Designing a minibinder for a Senna tora B3 domain-containing protein

Target, the B3 domain-containing protein: MGEANAGRTEPLLLPWEMKRKIQDEMGGFEIKLLLEKQLFPTDLCSKHNRFSIPINKISKEFLREEEKKVLETRSGDGNKLGGIRVKIVDPCLREYDSLLEKWAITSPIYNLTHQWISVVQDNQFQCDDAVQLWSFRVPHDELCFALVVPLRSSDPSDCI

Starting binder, 63 residues: QESLEELKKTEVYKKFMEKIKELEKKDPDKAEEIAEMFEEHPPYNIEDLENSLLELEEYLKKQ

Co-folded model of the target and the binder:
């Protein structure tokens, strides 16, 4: 019973094509599964253009202390965004530019914005689709994310 | 922590909803977004709700 669950680790859940993309093409390291969630209606809304990440459901530490400080600051010095620029790799291995921001008008969440709606459209995501959010680092210690759909292959032939 | 039904009876919740209605007059799309996200990410306790009110008040000052 637990043998099958115990035998499935984070490396086994990451599709081999995504692992190759991250490690071999992008030089990625510190690959961590952070969250599995079903997409909310607000994650799919083009007006909002953001993916919400409930902080209390993140299973692993993935931020450097200086990054945490940036996310707690509302005023940027020379950068008015107050967030962290990141890349997102989608299930079809496409790269997108995004911004990681913290929001606390609700319970505390992080948001991924900027090109998020393009990720939704390019993958035809729908409400209640389950996704896994993975983090990783690329040189020079830049934060990135990967999205995995547990029920989808990351094989490019399955992508639209 | 505290049930959402109990939190909705508090003065903090009533003031939060008043501020949402105030925001709705200035930026209805943002007010709708916050209301939808409140459903998806409700406060866990009174302290969360108090913080949410402060954040919303700060947001409104910048409008």
């Amino acid at each position: 019973m637990g043998e099958a669950n115990a035998g499935r680790t984070e490396p086994l859940l990451l599709p081999w094509e995504m692992k190759r993309k991250i490690q071999d093409e992008m030089g990625g390291f510190e690959i961590k599964l952070l969250l599995e969630k079903q997409l909310f209606p607000t994650d799919l809304c083009s007006k909002h253009n953001r993916f919400s990440i409930p902080i209390n459901k993140i299973s692993k530490e993935f931020l450097r202390e200086e990054e945490k400080k940036v996310l707690e600051t509302r005023s940027g010095d020379g950068n008015k965004l107050g967030g962290i620029r990141v890349k997102i790799v989608d299930p079809c291995l496409r790269e997108y530019d995004s911004l990681l921001e913290k929001w606390a008008i609700t319970s505390p969440i992080y948001n991924l914005t900027h090109q998020w709606i393009s990720v939704v459209q390019d993958n035809q995501f729908q409400c209640d689709d389950a996704v896994q959010l993975w983090s990783f680092r690329v040189p020079h210690d830049e934060l990135c994310f990967a999205l995995v759909v547990p029920l989808r292959s990351s094989d490019p032939s399955d992508c639209i | 922590q505290e049930s959402l039904e109990e939190l909705k009876k508090t003065e903090v919740y009533k003031k939060f909803m008043e501020k949402i209605k105030e925001l709705e007059k200035k930026d209805p799309d943002k007010a709708e977004e916050i209301a939808e996200m409140f459903e998806e990410h409700p406060p866990y306790n009174i302290e969360d709700l108090e913080n949410s009110l402060l954040e919303l008040e700060e947001y409104l000052k910048k409008q």

The target site combines nonpolar side chains (Phe40, Pro54, Trp103, Ile105, Ile109) with basic ones (Lys47, Arg50, Arg74). The binder meets it mainly through helix 3, helix 4 and the loop between them. All structures and effects on binding here are computed, not measured, and may be mistaken. Each step edits the parent sequence, meaning the best binder so far.

1. Binder Asp29 forms a salt bridge with target Lys47, binder Glu40 hydrogen-bonds to target Thr42, and binder Lys62 grazes target Arg74. What do D29L, E40G and K62R do? Prediction: Computed affinity falls, and no reliable pose emerges. Removing two acidic contacts may contribute, as may placing flexible glycine in helix 3.

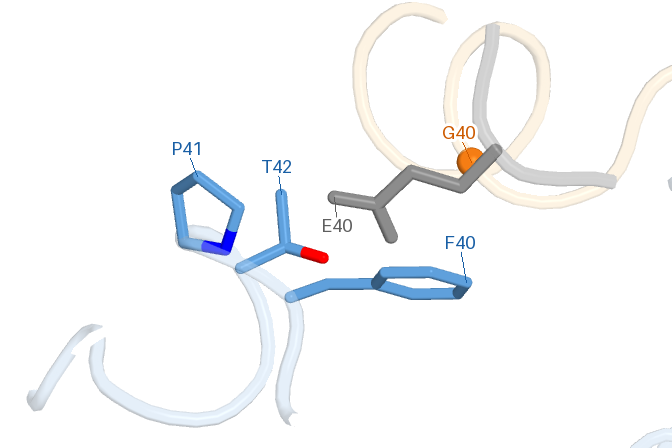
E40G near target Phe40 and Thr42, with the old side chain gray, the new orange and target residues blue. Only one of the repeated predictions is pictured each time, with dashes for its possible hydrogen bonds; the text goes by what most predictions agree on, which may be fewer bonds.

2. In the binder's loop, His41 lies against target Phe40, Pro54 and Ile109, while helix 4's Glu55 pairs with target Arg74. What if H41G and E55D accompany D29E and E40N? Prediction: Modelled affinity falls sharply, leaving the binder's placement uncertain. Glycine would plausibly leave the histidine's niche empty.

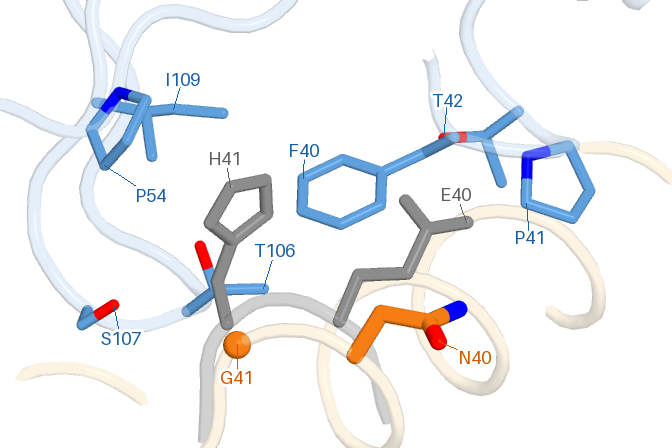
H41G and E40N, laid onto the parent's pose, near target Phe40, Thr42 and Pro54.

3. Binder Glu33 forms a salt bridge with target Arg50, and binder Tyr59 rests on target Ile105. How do E33D and Y59W fare alongside E40S, at the contact with target Thr42? Prediction: Expected affinity falls. No dependable pose shows why, though serine may be too short to replace glutamate.

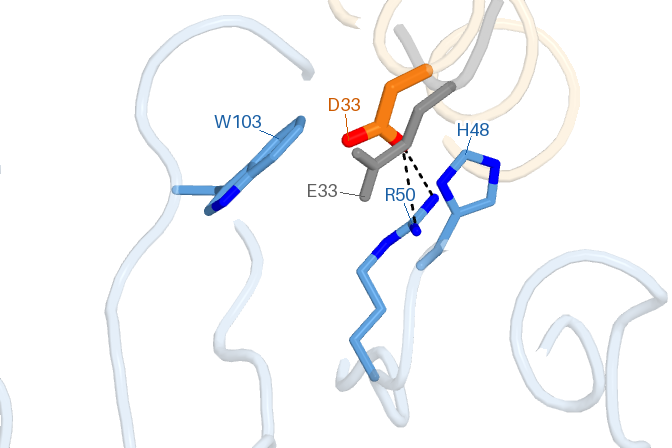
E33D beside target His48, Arg50 and Trp103.

4. What follows from D29E, H41N and E55K, where the old residues touch target Lys47, Phe40 and Arg74, respectively? Prediction: There is a fall in computed affinity. The geometry is unresolved, but lysine could repel target Arg74, and asparagine offers less packing surface than histidine.

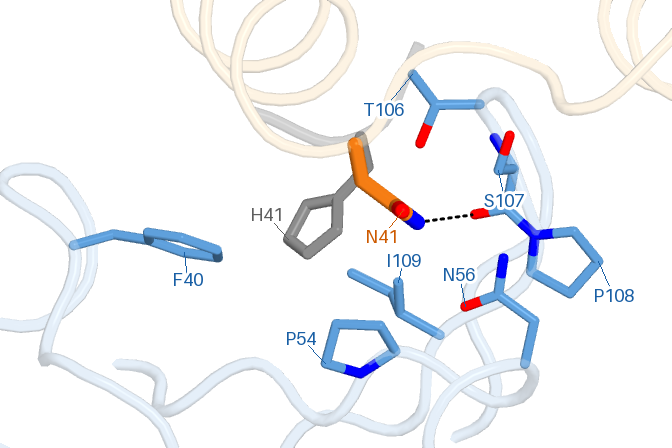
H41N among target Phe40, Pro54 and Ile109.

5. In helix 3, binder Met37 nestles against target Arg50, Trp103 and Ile109. What if M37K joins E33V and E40L, which replace the acids contacting target Arg50 and Thr42? Prediction: Modelled affinity falls steeply, with no trustworthy pose. A likely problem is adding positive charge beside target Arg50 while removing its acidic partner.

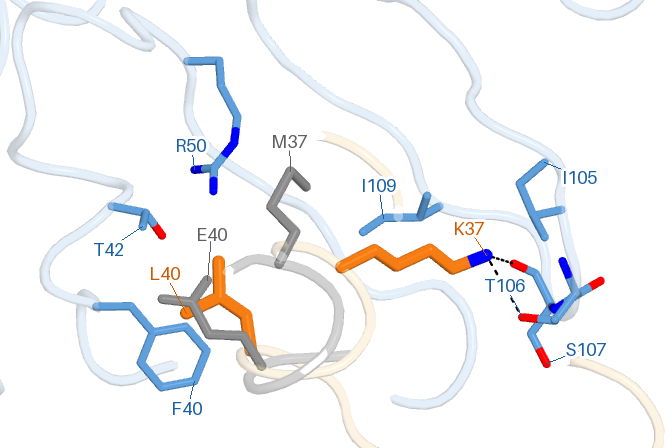
M37K and E40L near target Phe40, Thr42 and Arg50.

6. Binder Glu33 and Met37 both touch target Arg50 and Trp103, and binder Tyr59 touches target Ile105. What do E33D, M37L and Y59W do? Prediction: Computed affinity rises, and this becomes the parent sequence. Asp33 keeps the salt bridge and hydrogen-bonds to target His48, Leu37 adds target Thr106, and Trp59 reaches target Trp103. Step 3 shares E33D and Y59W, so the difference lies in gaining Leu37, keeping Glu40, or both.

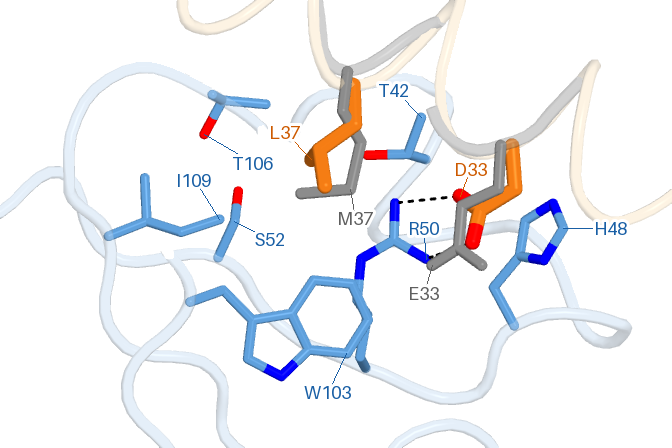
M37L and E33D with target His48, Arg50, Trp103 and Thr106.

7. Binder Asp33 and Glu55 pair with target Arg50 and Arg74, while binder Leu37 leans on target Trp103. How do D33L, L37F and E55Y compare? Prediction: Expected affinity falls a long way. No pose is convincing, but neither salt bridge could survive, and phenylalanine may crowd the interface.

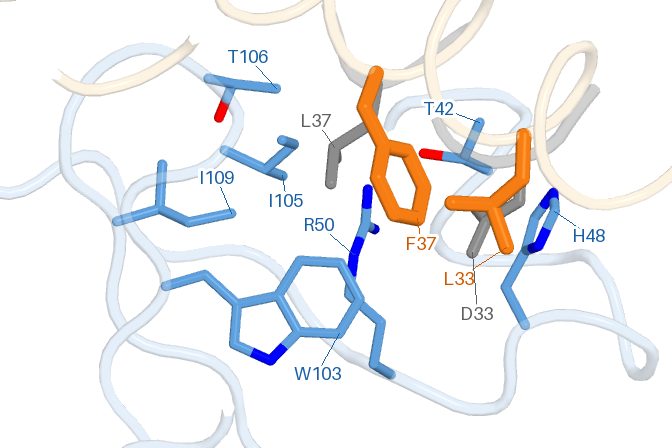
L37F and D33L near target His48, Arg50 and Trp103.

8. Binder Leu37 and Phe38 both contact target Thr106, and binder Asp48 skims target Ser107 and Pro108. What about L37N, F38Y and D48S? Prediction: The fall in modelled affinity is large. Tyr38 still meets target Thr106, while Ser48 makes no lasting contact. Asn37 hydrogen-bonds to target Arg50 but leaves target Trp103 and Ile109, suggesting that a polar bond poorly replaces nonpolar packing here.

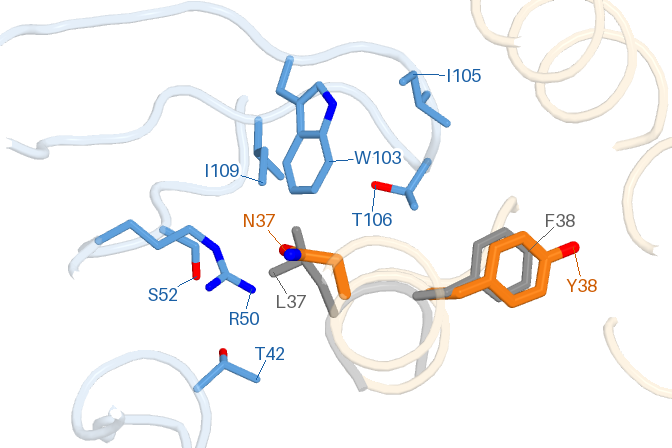
L37N and F38Y with target Arg50, Trp103 and Thr106.

9. Binder Glu40, Tyr44 and Glu55 make polar contacts with target Thr42, Asn56 and Arg74, respectively. What comes of E40S, Y44T and E55V? Prediction: Computed affinity falls. Ser40 and Val55 retain some packing, but all three polar contacts disappear, which probably accounts for the decline.

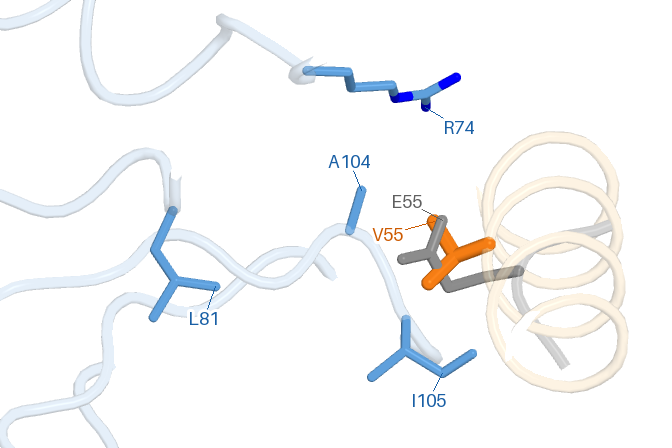
E55V beside target Arg74, Ala104 and Ile105.

10. D33K, F38M and E40I replace residues touching target Arg50, Thr106 and Thr42, respectively. Which way does the design move? Prediction: Expected affinity falls greatly, and the binder cannot be placed reliably. Lysine may repel target Arg50, and isoleucine's side chain cannot hydrogen-bond to target Thr42.

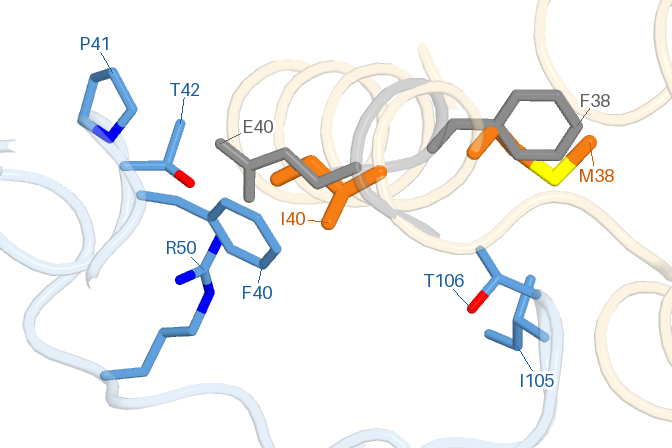
E40I and F38M near target Phe40, Thr42 and Thr106.

11. Helix 2's Phe16 brushes target Ile105, whose backbone hydrogen-bonds to binder Ser52, and binder Asp33 engages target His48 and Arg50. What do F16W, D33Y and S52G bring? Prediction: Modelled affinity rises, and all three enter the parent sequence. Tyr33 lies against target His48, Arg50 and Trp103 and hydrogen-bonds to the arginine. Gly52 gives up the bond to target Ile105, but Trp16 makes one. Larger rings that also hydrogen-bond may explain the gain.

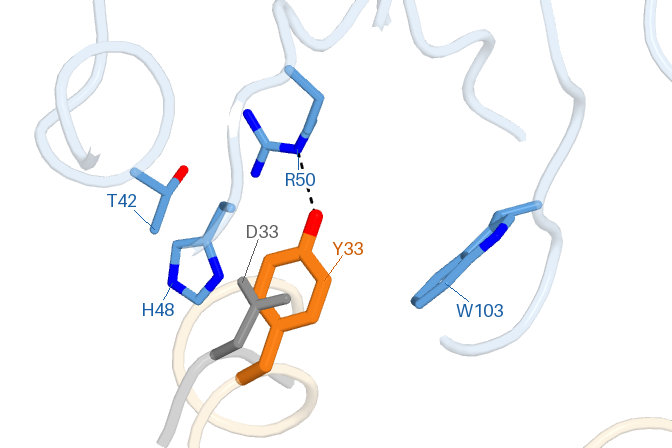
D33Y beside target His48, Arg50 and Trp103.

12. Binder His41 hydrogen-bonds to target Ser52, binder Asp48 now rests on target Ser107, and binder Lys30 and Lys62 make little or no contact. How do K30M, H41Y, D48V and K62N fare? Prediction: A rise in computed affinity makes this the parent sequence. Tyr41 keeps histidine's contacts and adds a hydrogen bond to target Lys37. Met30 reaches target Trp103, and Val48 adds target Pro108. Any of these could help.

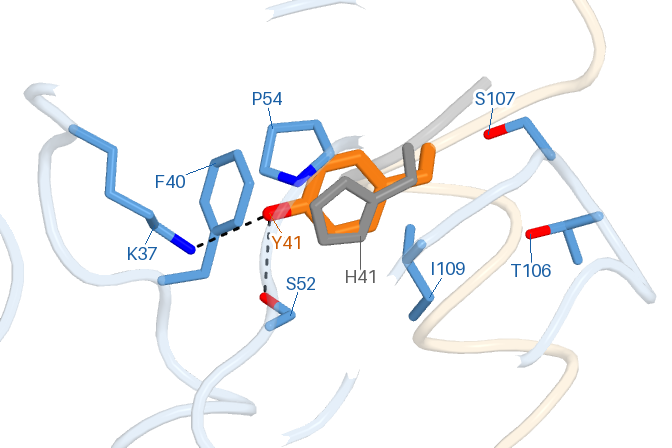
H41Y with target Lys37, Phe40, Ser52 and Pro54.

13. Binder Glu32 and Glu55 pair with target Lys47 and Arg74, and binder Tyr41 bonds to target Lys37 and Ser52. What follows from E32I, Y41E and E55D? Prediction: Expected affinity falls sharply. Glu41 finds a salt bridge with target Lys57, apparently too little to offset losing both earlier bridges, tyrosine's side-chain hydrogen bonds and some ring packing.

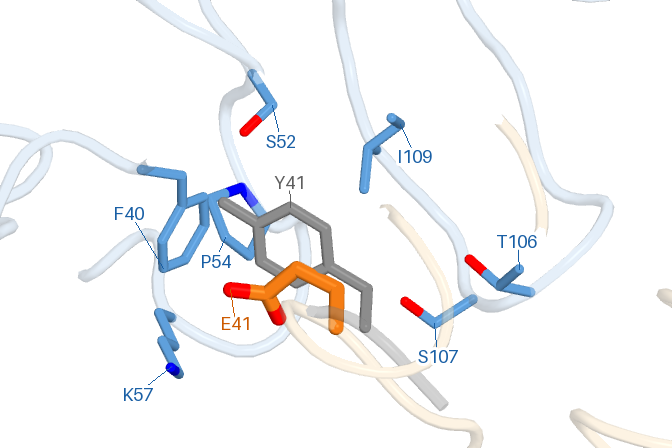
Y41E near target Phe40, Pro54 and Lys57.

14. Binder Met30 touches target Trp103, binder Tyr41 bonds to target Lys37 and Ser52, and binder Asn51 grazes target Ala104. What about M30L, Y41F and N51L? Prediction: Modelled affinity takes a large fall. Both leucines keep their predecessors' contacts, and Phe41 preserves the ring packing but loses both side-chain hydrogen bonds. The missing hydroxyl is the likeliest cause, though it is not tested alone.

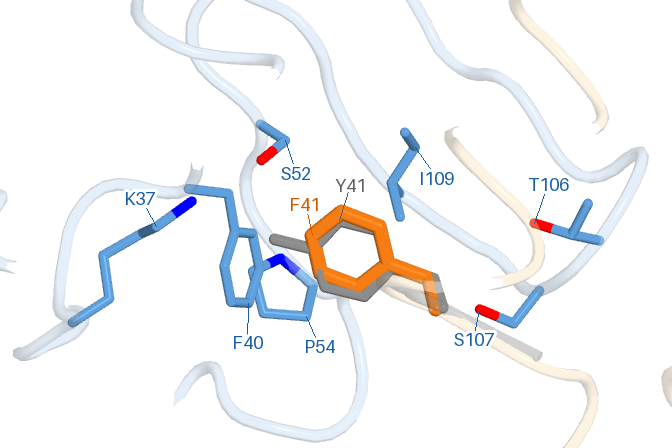
Y41F with target Lys37, Phe40 and Ser52.

15. In helix 4, binder Trp59 rests against target Trp103. What does W59Y do alone? Prediction: Computed affinity rises, and the parent sequence takes the edit. Tyr59 has no persistent target contact, and binder Glu40 loses its bond to the backbone of target Thr42, so the contacts do not explain the gain.

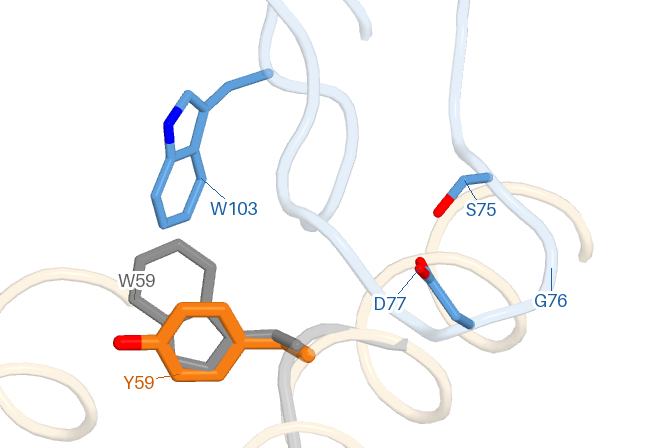
W59Y near target Asp77 and Trp103.

16. In helix 3, binder Phe38 presses against target Thr106. What is the effect of F38H? Prediction: Expected affinity falls. His38 scarcely reaches that threonine, and binder Trp16, Glu40 and Tyr41 each lose a polar contact, despite gains elsewhere. The larger, nonpolar ring may help seat the surrounding interface.

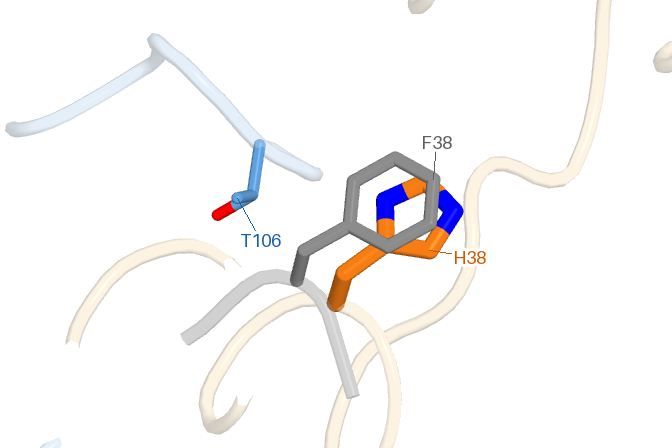
F38H beside target Thr106.

The best design comes from step 15, with predicted affinity far above the start and a confidently modelled interface. It carries F16W, K30M, E33Y, M37L, H41Y, D48V, S52G and K62N.

Final binder: QESLEELKKTEVYKKWMEKIKELEKKDPDMAEYIAELFEEYPPYNIEVLENGLLELEEYLKNQ

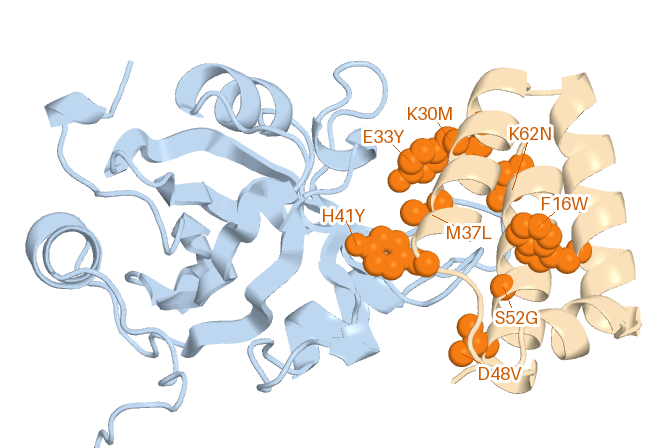
The final complex, with the target pale blue, the binder pale orange and side chains that differ from the start as orange spheres.

The predictions favor nonpolar packing combined with well-placed hydrogen bonds. Binder position 41 prefers tyrosine, with its ring on target Phe40, Pro54 and Ile109 and its hydroxyl reaching target Lys37 and Ser52. Position 33 suits tyrosine or an acid that engages target Arg50, position 37 leucine or methionine, and position 38 phenylalanine. Binder Trp16, Met30, Ile34 and Val48 extend the packing from target Trp103 to Pro108. Binder Glu40 and Glu55 appear worth keeping for target Thr42 and Arg74, since predicted affinity falls in every step that changes either.

The predictions disfavor lysine, valine or leucine at binder position 33; lysine, asparagine or phenylalanine at 37; histidine at 38; and losing the ring or hydroxyl at 41. Only W59Y and F38H are tested alone, so the other preferences are inferred from combined edits and modelled contacts.